The target was the bacterial XisI protein.

Target sequence: MDSNSIKQYQACIKQLLSEYETLNTDWSTIETIFDDIQMRYLVLRIGWNNQQRIHLCLIHIDIKDDMVVIQANNTEDMLDDELVALGIPHEKIFPGILPPNIQEHLKHGKLG

Starting nanobody, numbered sequentially along the chain: EVQLVESGGGLVQAGGSLRLSCAASGSTSNFFRVGWYRQAPGKQRVVVASISSKGNIIYSNSVKGRFTISRDNAKNTVYLQMNSLKPEDTAVYYCWLRLDVNLSYWGQGTQVTVSS

Predicted complex (target, then binder):
Amino acid sequence: MDSNSIKQYQACIKQLLSEYETLNTDWSTIETIFDDIQMRYLVLRIGWNNQQRIHLCLIHIDIKDDMVVIQANNTEDMLDDELVALGIPHEKIFPGILPPNIQEHLKHGKLG
Amino acid sequence: EVQLVESGGGLVQAGGSLRLSCAASGSTSNFFRVGWYRQAPGKQRVVVASISSKGNIIYSNSVKGRFTISRDNAKNTVYLQMNSLKPEDTAVYYCWLRLDVNLSYWGQGTQVTVSS
């Protein structure tokens, strides 16, 4: 993946994840963490529900090994479809949340 | 708390057009995303188009260039203009609104049937 493609993918990811910044509630805030050096992009929900501490990773996306890797998605959104619509090729998006044996089968095209 | 009422579905010949409407009642000024999903018989429900509270619009690749989503803020209504319809567009179309990452409301769905 060349430098211009990486910058484009980073911009797409940050554009998508910044939308979640509107989701503050009376009991929680959204914190986005965009690390362009390590190529890690996170959306966290942080707060208190009554006396219970809330600290949740809603979304975690990495760029690694020439791929956009979805490491966590604790939302009902179809992140892969949204990234494709923003300009990231479908073949560059990888479901990092799947078990390693399933990931290996997807790389070889044996499982859908 | 939020109710969605869809309209505009029906039977249309290939190449034709339909306009779907979704009127939202209740607290919609703080929405996160709103849009349309569709479900063809025997298939998973998939996204067609959405518009976010920041105004960002997303289309699935299968409808890009043919469908247009829009929102009338004064009427709390979301529209889907569907042009150049194909038999593959035949599905139940669901209006959908998300207030938070896991808080969604769905309409009852409206049938769109495209005959060849």

All structures and outcomes described here were computed rather than measured, so every statement about binding rests on an assessment of a predicted interface.

## Mutant 1: Ser52 to Tyr

Changing Ser52 to Tyr in the binder's CDR2 was expected to enhance affinity. Serine had formed a hydrogen bond with Glu19, on a target helix, whereas tyrosine packed against that residue. Nearby, binder Ser53 gained a hydrogen bond to target Thr22, and binder Ile58 exchanged its contact with Glu82 for one with Leu86. The broad ring probably fitted the helical surface better than the small serine had. This mutant became the parent sequence.

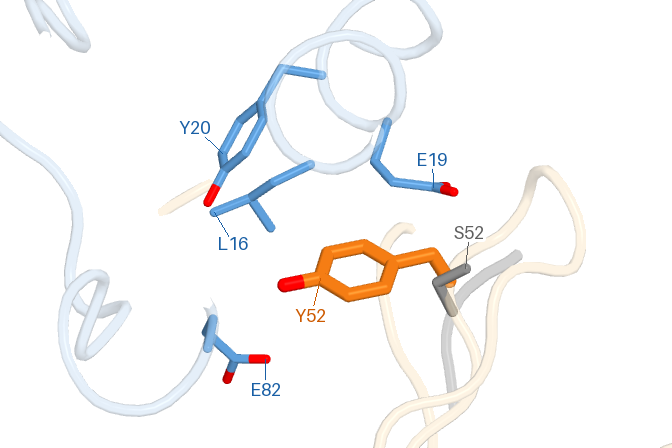
Ser52 to Tyr, with the old side chain in gray, the new one in orange, and target Leu16, Glu19, Tyr20 and Glu82 in blue. Here and below, any dashes link polar atoms that lie close in one sampled model; a bond that most other predictions lack is treated as absent in the text.

## Mutant 2: Asp100 to Met

The calculation strongly disfavored changing Asp100 to Met in CDR3. Aspartate had formed a salt bridge with Arg45, on a target strand, and methionine could not be placed at the interface with confidence. A neutral side chain cannot balance the charge of arginine, which suggested that this pairing helped to hold CDR3 in place.

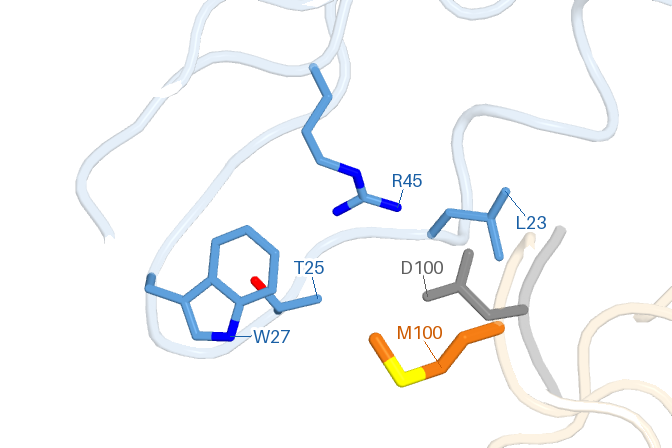
Asp100 to Met, shown with target Leu23, Thr25, Trp27 and Arg45.

## Mutant 3: Phe32 to Tyr

In CDR1, the change of Phe32 to Tyr was expected to reduce affinity. Phenylalanine had rested against target Glu19, Tyr20 and Leu23. Tyrosine lost the Glu19 contact but kept the others and formed hydrogen bonds to Tyr20 and Asp77, while binder Tyr52 gained one to Glu82. Extra hydrogen bonds were therefore no guarantee of improvement, perhaps because they did not repay the cost of removing water from a hydroxyl at this site.

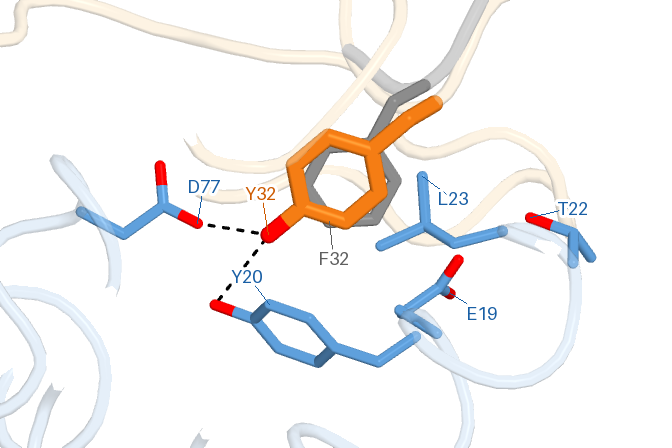
Phe32 to Tyr, with target Glu19, Tyr20, Thr22, Leu23 and Asp77.

## Mutant 4: Ser53 to Arg

Changing Ser53 to Arg in CDR2 was favored by the calculation. Arginine preserved the hydrogen bond that serine had made to target Thr22, added another to its backbone, and packed against it. Binder Tyr52 also gained a hydrogen bond to Glu82. The benefit plausibly came from a long side chain able to lie along the target while donating hydrogen bonds. The change was retained alongside Tyr52 in the new parent sequence.

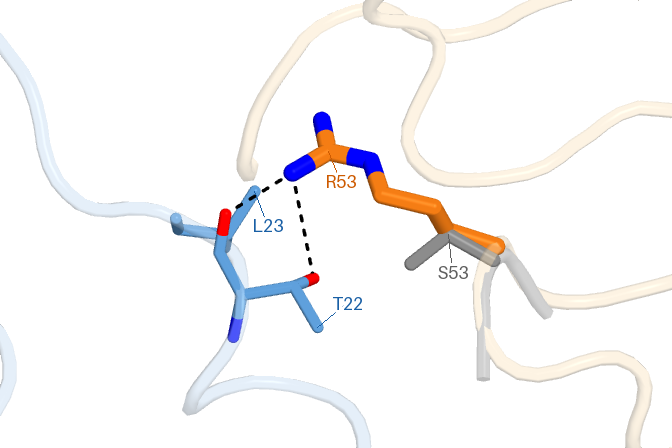
Ser53 to Arg, beside target Thr22 and Leu23.

## Mutant 5: Ser104 to Arg

A large reduction in affinity was expected when Ser104 in CDR3 was changed to Arg. Serine had formed a hydrogen bond with Glu76, in a target loop, but arginine only grazed that residue. Although the charges were complementary, no salt bridge appeared. The position seemed to require a short side chain that could meet the carboxylate at close range.

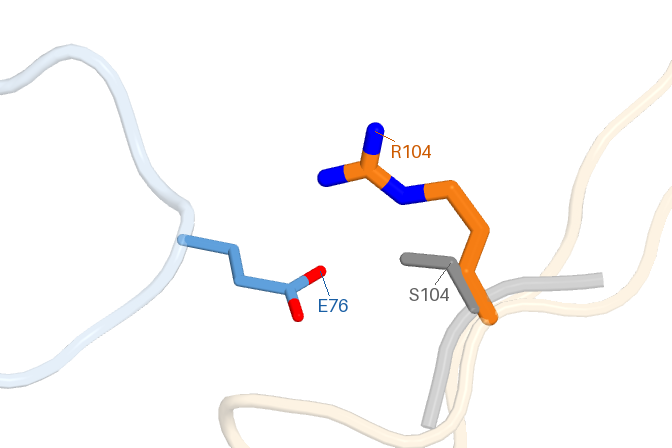
Ser104 to Arg, beside target Glu76.

## Mutant 6: Val101 to Gln

The change of Val101 to Gln, also in CDR3, was heavily disfavored by the calculation. Valine had packed against target Tyr20 and Thr75, with a hydrogen bond linking its backbone to that of Glu76. No reliable arrangement emerged for the mutant. A flexible, polar amide was presumably a poor substitute for a compact hydrophobic group in this site.

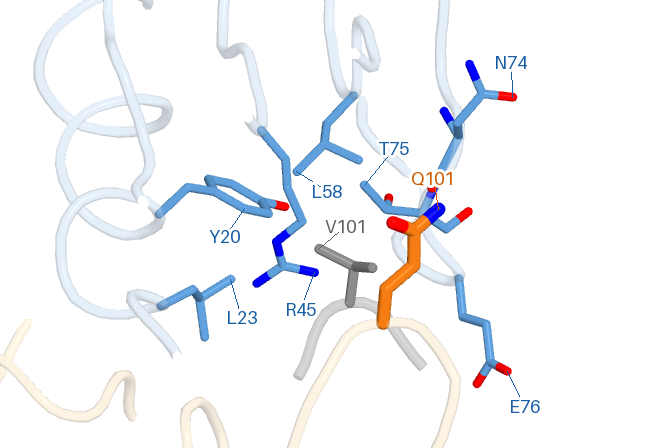
Val101 to Gln, superimposed on the parent pose, with target Tyr20, Leu58, Thr75 and Glu76 among the residues drawn.

## Mutant 7: Asn56 to Thr

Enhanced affinity was expected from changing Asn56 to Thr in CDR2. In the parent sequence, asparagine had simply packed against target Glu19. Threonine touched both Gln15 and Glu19 and formed hydrogen bonds to Glu19 through its side chain and its backbone. The backbone of binder Gly55 bonded to Glu19 as well, suggesting that the small, branched residue helped the loop close around the carboxylate. Thr56 joined Tyr52 and Arg53 in the parent sequence.

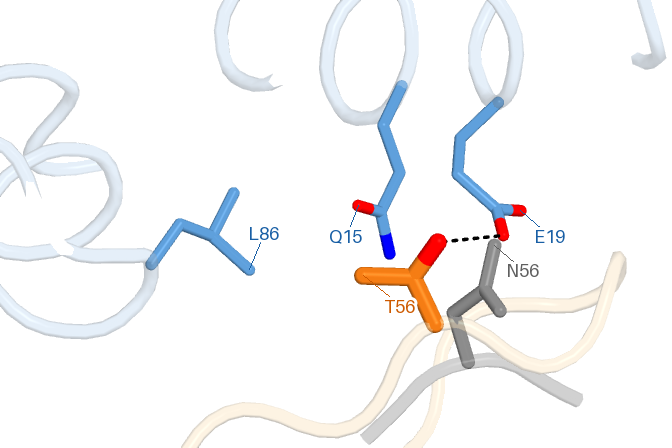
Asn56 to Thr, shown with target Gln15, Glu19 and Leu86.

## Mutant 8: Val101 to Tyr

The calculation disfavored changing Val101 to Tyr in CDR3. The backbone hydrogen bond to target Glu76 and the contact with Thr75 survived, but the ring lay against Arg45 and Leu58 and no longer touched Tyr20. Tyrosine was tolerated better than glutamine, yet it appeared too large to sit where valine had.

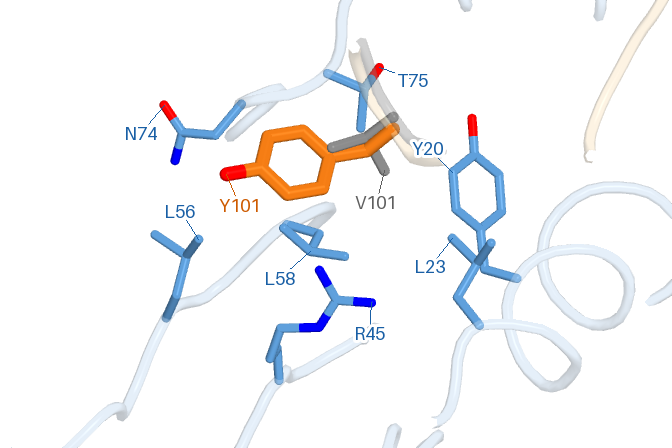
Val101 to Tyr, with surrounding target residues including Tyr20, Arg45, Leu58 and Thr75.

## Mutant 9: Thr56 to Glu

Changing Thr56 to Glu in CDR2 was expected to reduce affinity. Glutamate still packed against target Gln15 and Glu19 and gained a hydrogen bond to Gln15, but it brought a negative charge close to Glu19. The hydrogen bonds to Glu19 from binder positions 55 and 56 disappeared. Their loss, together with repulsion between the carboxylates, probably outweighed the gains, which included a new contact between binder Arg33 and target Asp77.

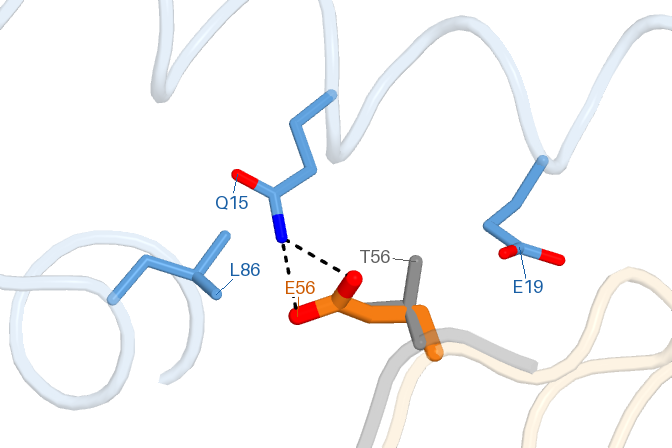
Thr56 to Glu, near target Gln15, Glu19 and Leu86.

## Mutant 10: Arg33 to Tyr

When Arg33 in CDR1 was changed to Tyr, the expected affinity fell sharply. Arginine had formed salt bridges with target Asp77 and Glu82, linking a loop and a helix, and without it the binding geometry became uncertain. Tyrosine can donate a hydrogen bond, but it lacks the positive charge that this acidic patch appeared to need.

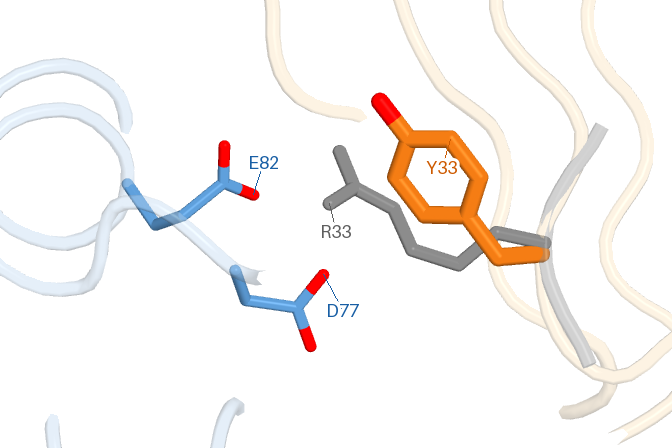
Arg33 to Tyr, overlaid on the parent pose, with target Asp77 and Glu82.

## Mutant 11: Tyr52 to Ser

Returning Tyr52 to Ser in CDR2 was strongly disfavored by the calculation. By this stage tyrosine packed against target Leu16 and Glu19 and formed a hydrogen bond with Glu82, a span that serine is too short to cover. The mutant yielded no trustworthy pose, even though the starting nanobody had been modelled in contact with the target with serine here. The loop carrying Arg53 and Thr56 may have come to depend on the ring for support.

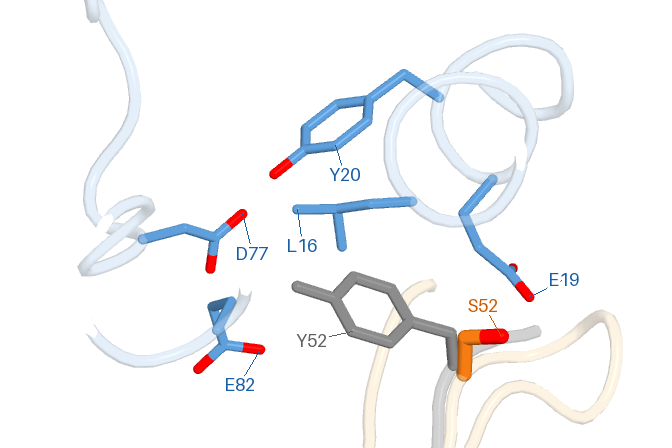
Tyr52 to Ser, placed on the parent pose, with target Leu16, Glu19, Tyr20, Asp77 and Glu82.

## Mutant 12: Arg33 to Met

Changing Arg33 to Met in CDR1 was expected to reduce affinity greatly. Methionine is long and flexible like arginine, but it cannot form the salt bridges to target Asp77 and Glu82, and its placement could not be predicted with confidence. A roughly similar shape was apparently insufficient without the charged tip.

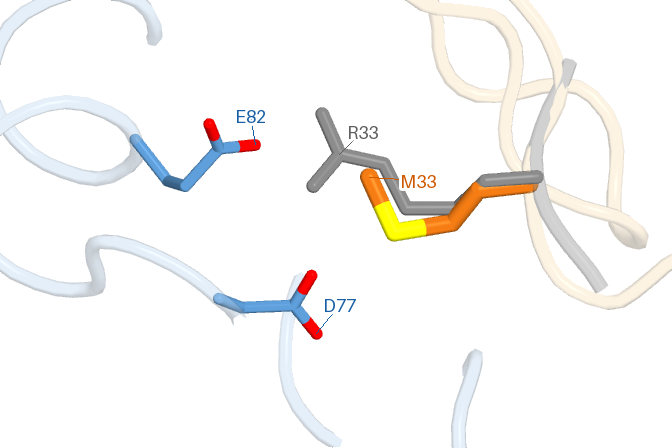
Arg33 to Met, superimposed on the parent pose, beside target Asp77 and Glu82.

## Mutant 13: Val101 to Ile

The change of Val101 to Ile in CDR3 left the expected affinity essentially unaltered. Isoleucine preserved the packing against target Tyr20 and Thr75 and the backbone hydrogen bond to Glu76, and it also reached Leu58. Binder Ser104, however, lost its hydrogen bond to Glu76, so gain and loss may have cancelled. The site seemed to accept either branched aliphatic residue, and the parent sequence kept valine.

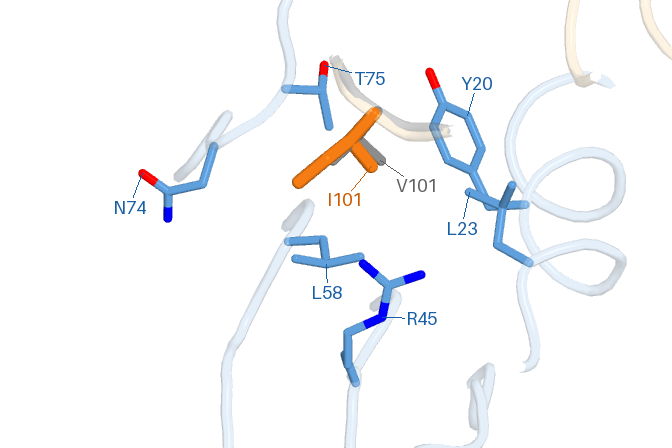
Val101 to Ile, among target residues including Tyr20, Leu58 and Thr75.

## Mutant 14: Arg33 to Ile

The calculation weighed heavily against changing Arg33 to Ile in CDR1. The salt bridges to target Asp77 and Glu82 gave way to a complex with no dependable geometry. A short hydrocarbon side chain offers nothing to carboxylates and could shield them from water without compensation.

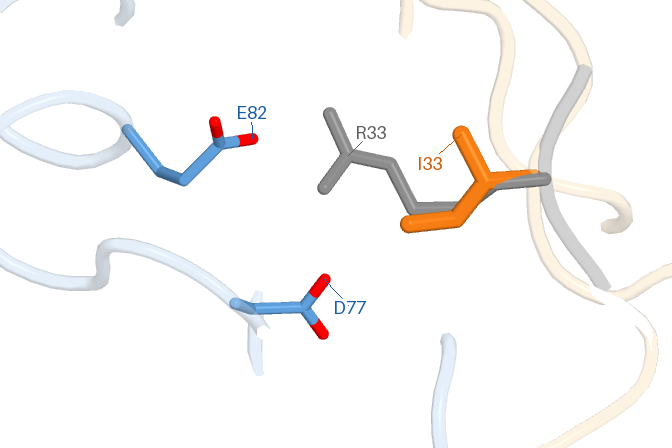
Arg33 to Ile, laid over the parent pose, with target Asp77 and Glu82.

## Mutant 15: Thr56 to Pro

For the change of Thr56 to Pro in CDR2, a severe reduction in affinity was expected. Proline still touched target Glu19, but it lost the contact with Gln15 and the hydrogen bonds that threonine had made to Glu19. Proline has neither a hydroxyl nor a backbone NH, so the result supported the inference that hydrogen-bond donors mattered here. Its rigid ring may also have strained the loop.

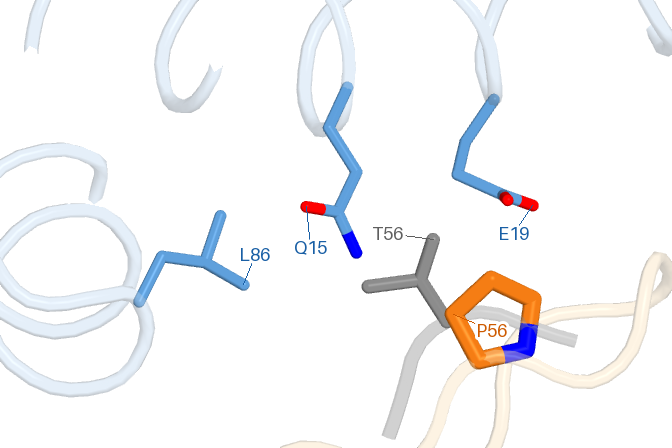
Thr56 to Pro, with target Gln15, Glu19 and Leu86.

## Mutant 16: Arg33 to Leu

Changing Arg33 to Leu in CDR1 was strongly disfavored by the calculation. Leucine could not maintain the salt bridges to target Asp77 and Glu82, and the pose was again unresolved. Aromatic, flexible and branched replacements had now fared alike, pointing to the missing positive charge as the likely common cause.

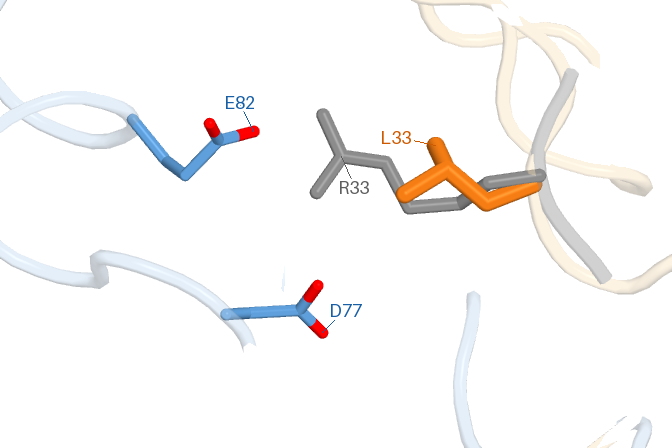
Arg33 to Leu, overlaid on the parent pose, near target Asp77 and Glu82.

## Mutant 17: Ser104 to Tyr

Reduced affinity was expected from changing Ser104 to Tyr in CDR3. The ring packed against target Glu76 in place of the serine hydrogen bond, and binder Val101 lost its backbone hydrogen bond to the same residue. Binder Tyr52 gained packing against Glu82, evidently without making up the difference. As with arginine, a bulky side chain seemed to disturb the close fit around Glu76, although the penalty was smaller.

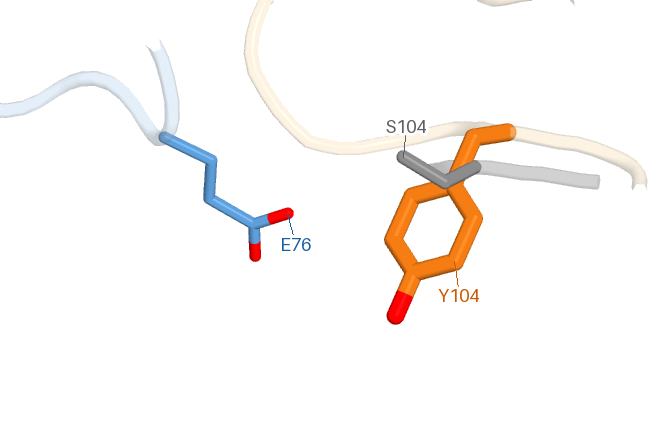
Ser104 to Tyr, next to target Glu76.

## Mutant 18: Asp100 to Ile

The change of Asp100 to Ile in CDR3 was expected to reduce affinity drastically. The salt bridge to target Arg45 vanished, and isoleucine merely brushed Leu23. The effect spread along the loop: binder Val101 lost its packing against Tyr20 and its backbone hydrogen bond to Glu76, and binder Ser104 also let go of Glu76. Together with the methionine mutant, this suggested that the salt bridge positioned the neighboring residues of CDR3.

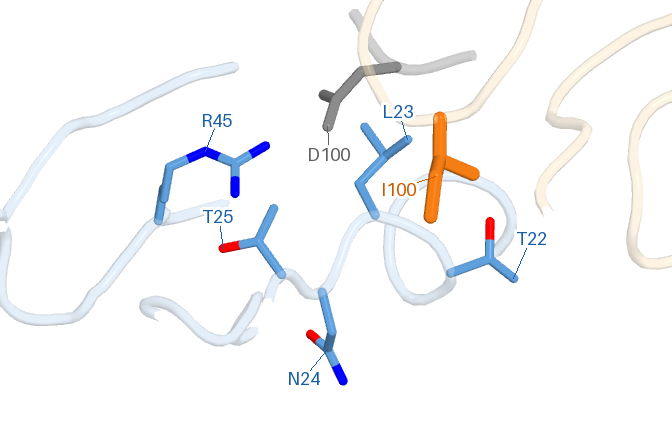
Asp100 to Ile, with target Thr22, Leu23, Asn24, Thr25 and Arg45.

## Mutant 19: Arg98 to Tyr

Changing Arg98 to Tyr in CDR3 was heavily disfavored by the calculation. Arginine had formed a salt bridge with target Asp77, and the mutant gave no convincing model of the complex. Asp77 was also paired with binder Arg33, but that arginine alone appeared unable to satisfy this acidic region.

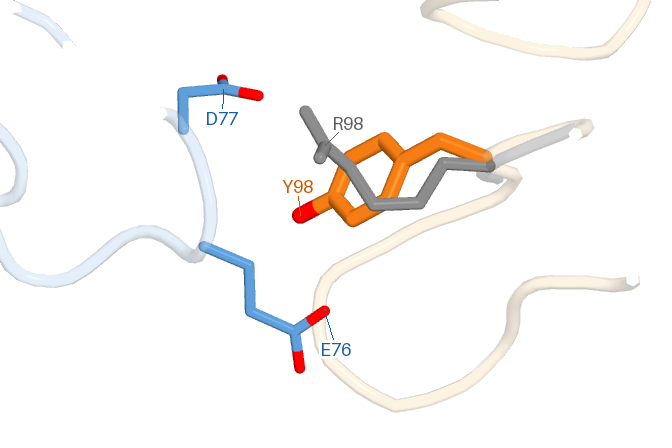
Arg98 to Tyr, superimposed on the parent pose, with target Glu76 and Asp77.

## The final design and the preferences of the target

The best design was mutant 7, which combined Ser52 to Tyr, Ser53 to Arg and Asn56 to Thr, all in CDR2. Its interface was predicted with confidence, and its expected affinity was far greater than that of the starting nanobody.

Final sequence: EVQLVESGGGLVQAGGSLRLSCAASGSTSNFFRVGWYRQAPGKQRVVVASIYRKGTIIYSNSVKGRFTISRDNAKNTVYLQMNSLKPEDTAVYYCWLRLDVNLSYWGQGTQVTVSS

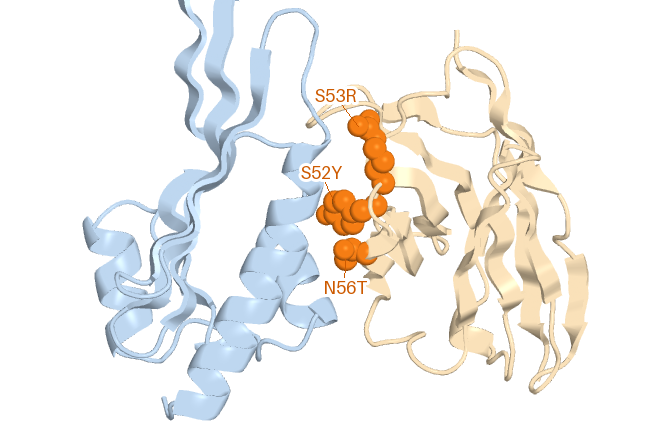
The whole final complex, with the target in pale blue, the binder in pale orange and the side chains that differ from the start as orange spheres.

The predictions favored a binder that matched the charges of XisI. Arg33 faced target Asp77 and Glu82, Arg98 faced Asp77, and Asp100 faced Arg45. Every replacement tried at these binder positions was uncharged, and each was strongly disfavored.

Along the target helix running through Gln15 and Thr22, the predictions favored close packing combined with hydrogen-bond donors. This meant a large aromatic residue, tyrosine, at binder position 52, a long donor such as arginine at 53, and a small hydroxyl-bearing threonine at 56. Backbone groups from binder positions 53 to 56 all bonded to target Glu19. Binder Lys54 also paired with Glu21, and Ile58 packed against Glu82, Ala85 and Leu86, although neither position was varied.

Around target Tyr20 and the loop containing Glu76, the predictions favored phenylalanine at binder position 32, valine or isoleucine at 101, and a small serine at 104. They argued against an added hydroxyl at 32, polar or oversized residues at 101, bulk at 104, a return to serine at 52, and either a negative charge or proline at 56, next to target Glu19.